# Minibinder mutants against Bacteroidota dihydrofolate reductase

The target is dihydrofolate reductase from Bacteroidota.

Target sequence: MKVTVIANVSANGRILMSDNPHHQLPPEAMEFYIQFVRQVGNVVIGLKTFENFLKFPSEVKALFNGIEIIILCNSPYTAEGYKTVGSPEEAIQYMSSKGVQQIAVGGGAGTFNAFIDKDLVTDIYFNINPLITGAGATFGNNSELNSKFTPKNQTLKNGFIQLYLTKE

Starting binder: RSLAELDPNDPEDRAAAGLINQYMQAAQVALRLFREELRRAGDPENAARLDREFVEQLEKGSREFMANV

Computed backbone of the complex, before any changes:
């Protein structure tokens, strides 16, 4: 099972969210995210990210038509037509039982770190944005984690550098 | 209401500004992908009308979204 994180980070490794009022993510970063998720056919997101998605007009929500959106949430939560899981392992089990071979992890920061801290991430797309900030969560919070990745590809984009990393 | 009407010192307005930025970026992607689909369809007699209709729907959705932020 491939577990692929798509994350925007600052030059000093802080997670950048698309709803940041002080830094607009480059358009190519959002385009890559949506195109990759559409190619994979699924995405795991946190509850806050899902609630924001629900507020968008139907033309924007249609970007995710045919995509299975899985909600990672520690608390009881249900939404008709969507799968909620209580842990990263449950998300992996659920998708594996359906014969799925890759899941996309779409954030927020808590969702990224839930997968990272359990050493469950196999692939990373890092969009490195050219700013230094003290704001935002760190990418990984488990001080005992020592997980190594091999750089497979790098691409200079308009406004960021994209790295593709695979777990050793 | 517009992004310029929000007070950056108000936490609710900061959250609204962030949500607006996220929406605007996603809307731009939606339009770009729709236009790519129109090009692949190869139907120039209808392409301009369909583009105009999609833009109108997207603008209407944007106005409704902004009114409720």
């Amino acid at each position: 099972m491939k577990v692929t994180v798509i994350a925007n980070v600052s030059a000093n490794g802080r997670i950048l969210m698309s709803d940041n009022p002080h830094h607009q993510l480059p358009p190519e970063a959002m385009e890559f995210y949506i195109q990759f998720v559409r190619q994979v056919g699924n995405v795991v997101i946190g509850l806050k990210t899902f609630e924001n998605f629900l507020k968008f007009p139907s033309e924007v929500k249609a970007l995710f038509n045919g995509i299975e959106i899985i909600i990672l949430c520690n608390s009881p939560y249900t939404a008709e037509g969507y799968k909620t899981v209580g842990s990263p392992e449950e998300a992996i089990q659920y998708m594996s039982s359906k014969g799925v071979q890759q899941i996309a992890v779409g954030g927020g920061a808590g969702t990224f770190n839930a997968f990272i801290d359990k050493d469950l991430v196999t692939d990373i797309y890092f969009n490195i944005n050219p700013l230094i900030t003290g704001a935002g969560a760190t990418f990984g919070n488990n001080s005992e984690l020592n997980s190594k990745f091999t750089p497979k590809n790098q691409t200079l984009k308009n406004g960021f550098i994209q790295l593709y990393l695979t777990k050793e | 209401r517009s992004l310029a009407e929000l007070d950056p010192n108000d936490p609710e307005d900061r959250a609204a500004a962030g949500l607006i930025n996220q929406y605007m970026q996603a809307a731009q992607v939606a339009l770009r992908l729709f236009r790519e689909e129109l090009r692949r369809a190869g139907d120039p007699e209808n392409a301009a009308r369909l583009d105009r209709e999609f833009v109108e729907q997207l603008e209407k959705g944007s106005r409704e979204f902004m009114a409720n932020v």

All structures and binding effects here come from computation, and none has been measured.

## Around target Pro57 and Glu59

The first mutant, Tyr23Glu, is predicted to bind far more weakly than the starting binder, which serves as the baseline. Tyr23, on binder helix 1, rests against target Phe56, Pro57 and Val60, and with glutamate there, no reliable bound arrangement emerges. In this sequence, the ring's nonpolar contacts may be hard to spare. Tyrosine stays.

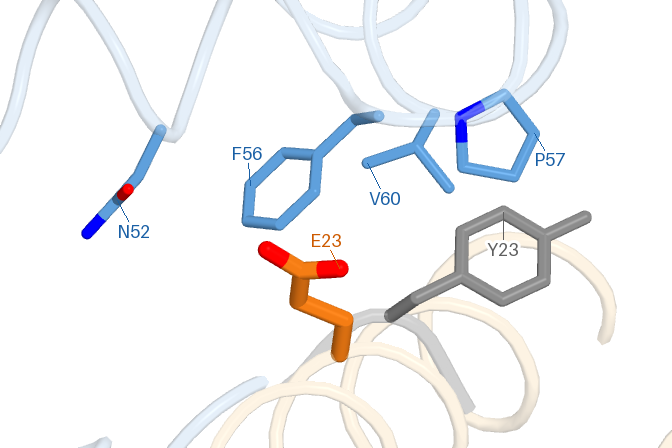
Binder Tyr23Glu, with the old side chain in gray, the new one in orange, and target Asn52, Phe56, Pro57 and Val60 in blue. Throughout, dashed lines are the polar contacts of just the one model drawn; some don't hold up in repeat predictions, and the text doesn't count them.

With Gln57Arg, on helix 2, the binder is predicted to bind more tightly. Glutamine lies against target Glu59; arginine keeps that contact and adds a salt bridge. Pairing opposite charges probably accounts for the gain, and this mutant becomes the baseline.

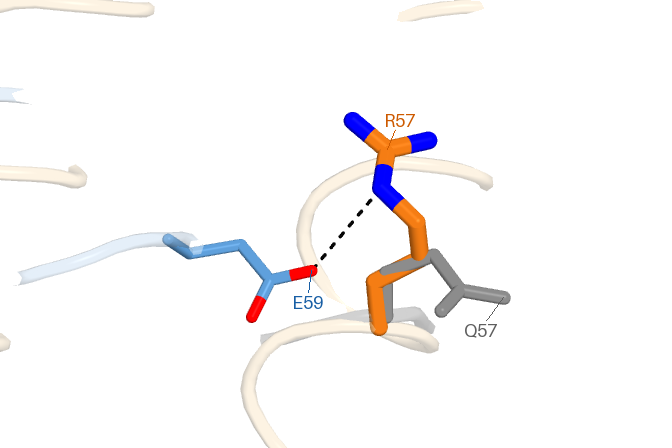
Binder Gln57Arg beside target Glu59.

Tyr23Glu, now combined with Arg57, is predicted to bind much more weakly than the new baseline. The tyrosine it removes still covers target Phe56, Pro57 and Val60, and the mutant cannot be placed with confidence. The added salt bridge apparently does not compensate, so the edit is dropped.

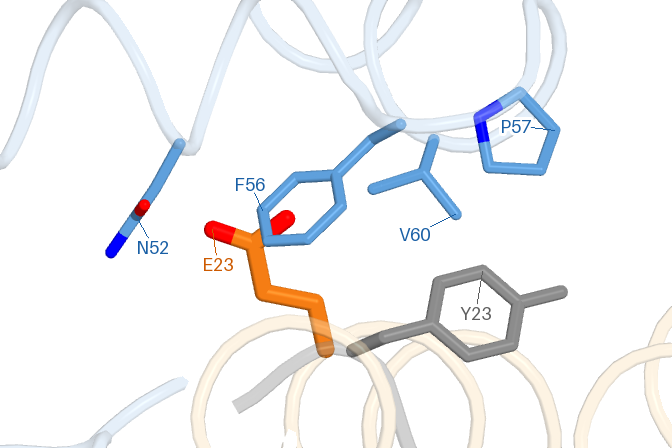
Binder Tyr23Glu laid onto the earlier design's pose, with target Asn52, Phe56, Pro57 and Val60.

The Gly61Tyr mutant is predicted to bind far more weakly. Gly61, on binder helix 2, only grazes target Pro57, and the tyrosine version has no dependable pose. Glycine may let the helix approach closely where a large ring would not fit. The baseline is unchanged.

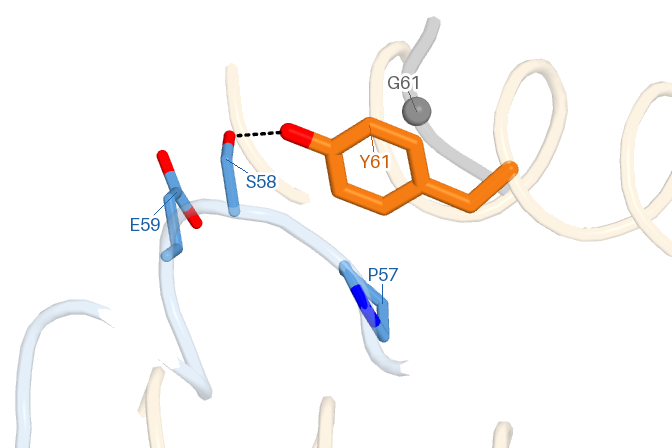
Binder Gly61Tyr with target Pro57, Ser58 and Glu59.

Arg57Glu reverses a charge on the binder, which is then predicted to bind more weakly. The side chain still meets target Glu59, but the salt bridge gives way to neighboring negative charges that likely repel. Binder Gln22 also loses a hydrogen bond to target Asn52. Arginine is retained.

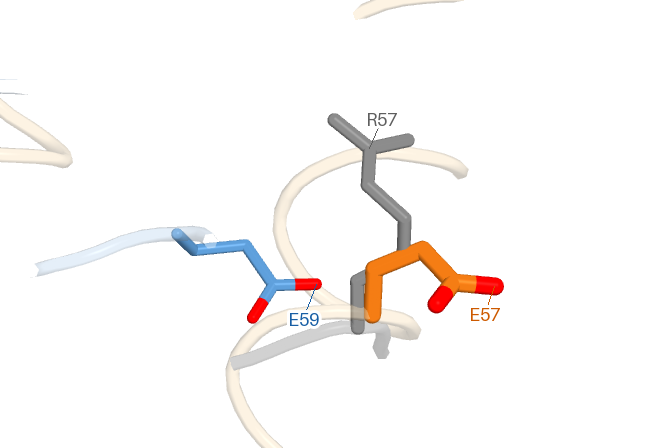
Binder Arg57Glu next to target Glu59.

## Along binder helix 1

Arg32Lys yields a binder that is predicted to bind more tightly. Both side chains form a salt bridge with target Glu31, and lysine also packs against it, perhaps reflecting a better fit. Elsewhere, binder Gln25 trades contact with target Gln24 for target Met30, while hydrogen bonds disappear between binder Asn21 and the target Asn20 backbone and between binder Gln22 and target Asn52. The gain therefore cannot be assigned to one contact. Lys32 joins Arg57 in the baseline.

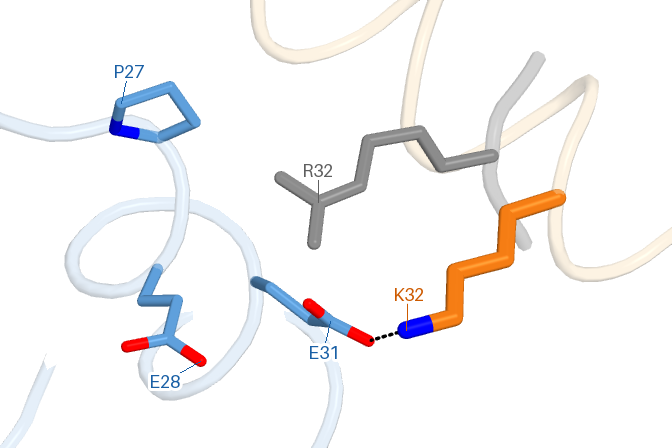
Binder Arg32Lys with target Pro27, Glu28 and Glu31.

Ala16Arg leaves predicted binding about the same. Neither side chain makes lasting contact with the target, so the added charge seems to have no partner. The baseline keeps alanine.

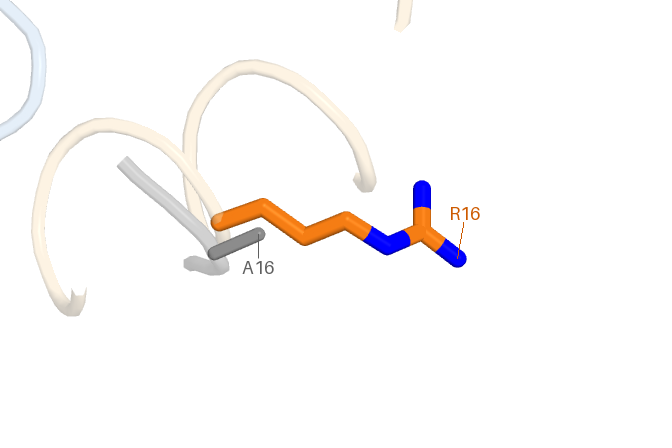
Binder Ala16Arg, with no target residue near enough to draw.

Carrying Tyr23Ile, the binder is predicted to bind much more weakly. Tyrosine lies across target Phe56, Pro57 and Val60, whereas the isoleucine mutant finds no convincing placement. Being hydrophobic is evidently not enough at this position, and the edit is set aside.

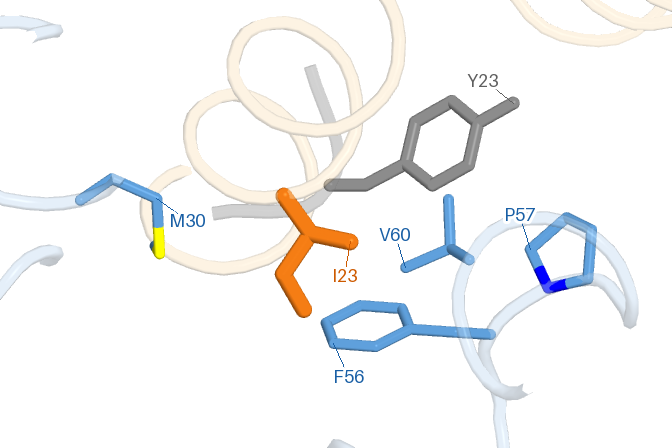
Binder Tyr23Ile laid onto the earlier design's pose, with target Met30, Phe56, Pro57 and Val60.

## Along binder helix 2

The Arg57Asn mutant is predicted to bind more weakly. Short, neutral asparagine only brushes target Glu59, where arginine makes a salt bridge. Glutamine, glutamate and asparagine all fall behind arginine here, which suggests a preference for a positive charge with enough reach. Arg57 stays.

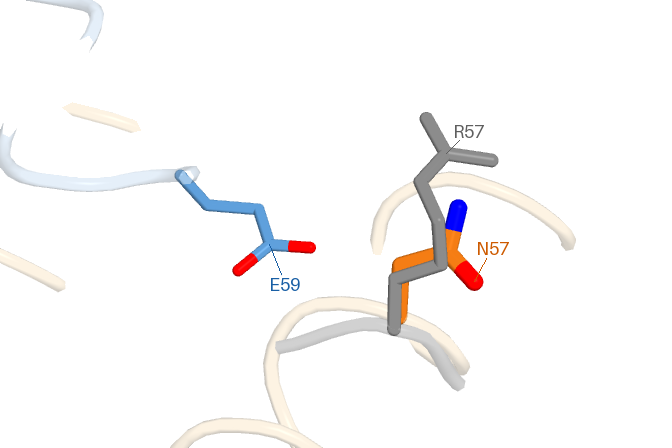
Binder Arg57Asn alongside target Glu59.

After Ser62His, the binder is predicted to bind more tightly. Serine and histidine each make only glancing contact with target Pro57, so the contacts do not explain the improvement. The baseline now carries Arg32Lys + Gln57Arg + Ser62His.

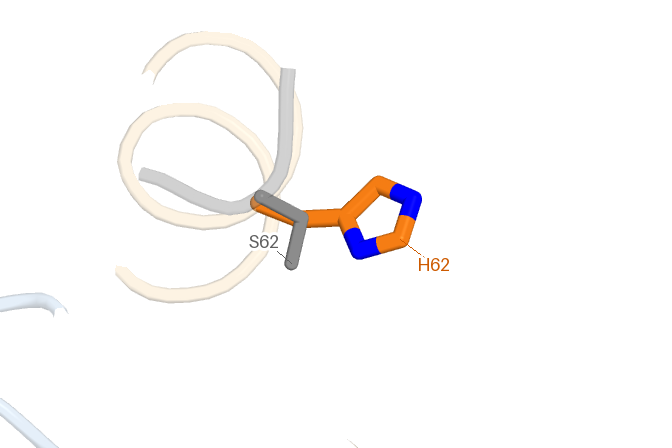
Binder Ser62His, with no target residue close enough to show.

## The target-facing side of helix 1

Val29Trp gives a mutant that is predicted to bind far more weakly. Binder Val29 sits against Glu31 and Ile34 on a target helix, and tryptophan leaves the complex without a trustworthy pose. Its broad ring system is probably too large for the space between the helices. Valine is kept.

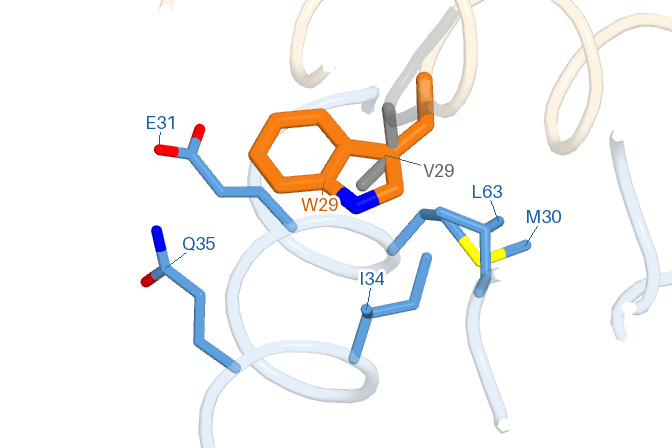
Binder Val29Trp among target Met30, Glu31, Ile34, Gln35 and Leu63.

With Tyr23Leu, the binder is predicted to bind much more weakly. In place of tyrosine's contacts with target Phe56, Pro57 and Val60, there is no reliable arrangement to inspect. Like isoleucine, leucine seems unable to stand in for the ring despite being nonpolar. The baseline holds.

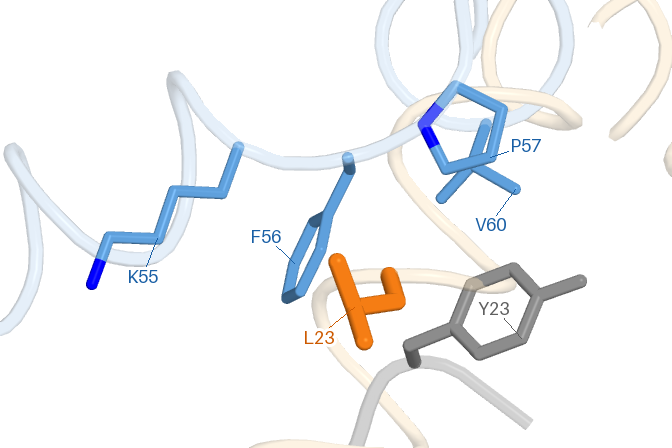
Binder Tyr23Leu laid onto the earlier design's pose, with target Lys55, Phe56, Pro57 and Val60.

Tyr23Glu, made on the present baseline, is predicted to bind more tightly. Glutamate lies against target Phe56 and Pro57 and gives up the contact with Val60, which does not explain a gain. Since this edit last appeared, the binder has acquired Arg32Lys + Ser62His. Either or both may change what position 23 tolerates, but no mutant separates their roles. An edit's predicted effect can thus reverse with the surrounding sequence. Glu23 enters the baseline.

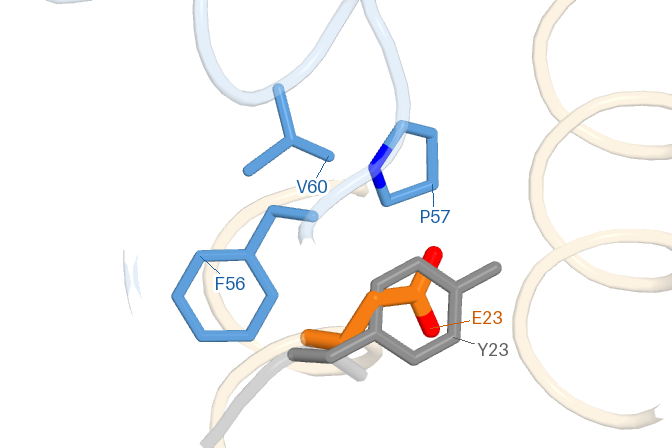
Binder Tyr23Glu with target Phe56, Pro57 and Val60.

The Ala30Tyr mutant is predicted to bind far more weakly. Alanine's methyl group meets target Leu63, while tyrosine yields no credible bound structure. As at neighboring binder position 29, crowding is a plausible cause. Alanine remains.

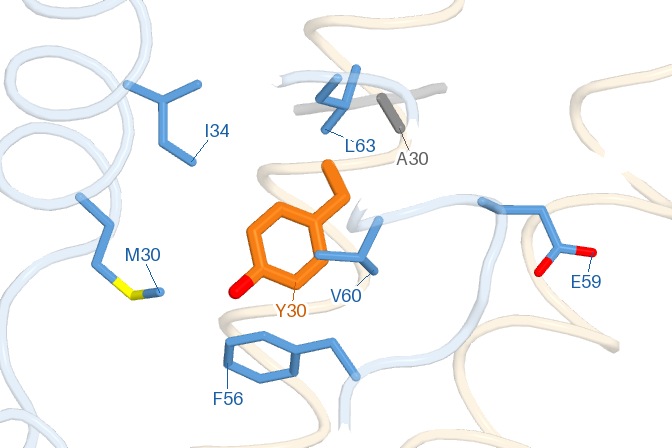
Binder Ala30Tyr amid target Met30, Ile34, Phe56, Glu59, Val60 and Leu63.

Given Glu23Met, the binder is predicted to bind much more weakly. Glutamate contacts target Phe56 and Pro57, but the methionine mutant's placement is uncertain. Even a flexible nonpolar chain fares poorly beside this nonpolar patch, for reasons the contacts leave open. Glu23 is retained.

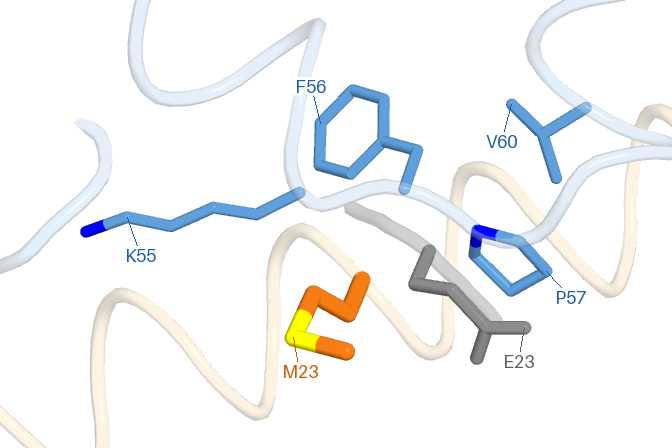
Binder Glu23Met with target Lys55, Phe56, Pro57 and Val60.

Asn21Leu makes no clear difference to predicted binding. Leucine settles against target Gln24, which asparagine only skims, but binder Gln22 loses contact with target Ser18, and binder Gln25 with target Pro27. These changes may cancel, and the edit is not carried forward.

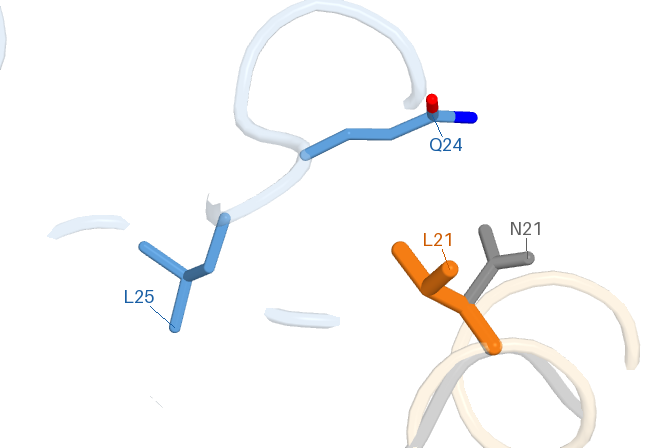
Binder Asn21Leu near target Gln24 and Leu25.

## The whole interface

The best design carries Tyr23Glu + Arg32Lys + Gln57Arg + Ser62His. It is predicted to bind far more tightly than the starting binder, and its interface is modelled with confidence.

Final binder: RSLAELDPNDPEDRAAAGLINQEMQAAQVALKLFREELRRAGDPENAARLDREFVERLEKGHREFMANV

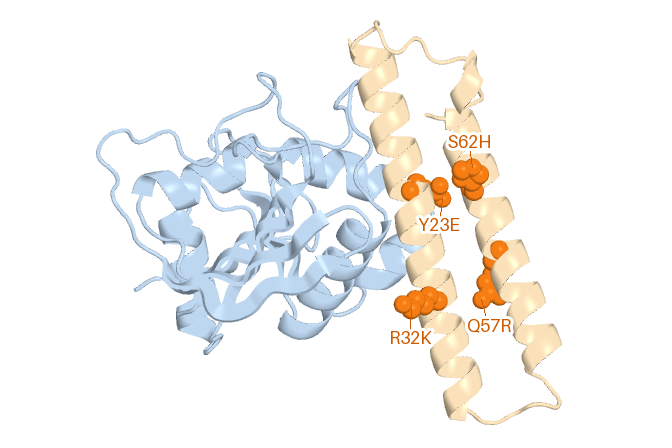
The final complex, with the target in pale blue, the binder in pale orange, and side chains that differ from the start as orange spheres.

The predictions favor positive binder side chains opposite the target's glutamates: lysine at 32 for target Glu31, and arginine at 57 for target Glu59. They also favor compact nonpolar residues where helices meet, with binder Val29 against target Glu31 and Ile34, and binder Ala30 against target Leu63.

Unedited positions supply much of the remaining modelled interface, though their preferences are untested. Binder Leu19, Gln22 and Phe65 gather around target Phe56, binder Phe54 and Leu58 lean on target Glu59, and binder Gln25 hydrogen-bonds to the backbone of target Leu25.

Histidine is favored over serine at binder position 62, without a clear structural reason. At binder position 23, facing target Phe56 and Pro57, glutamate is preferred with Lys32, Arg57 and His62 in place, while tyrosine is preferred to it in the earlier sequences tested. On the binder, the predictions argue against isoleucine, leucine or methionine at 23, neutral amides or a negative charge at 57, and bulky aromatic rings at 29, 30 and 61.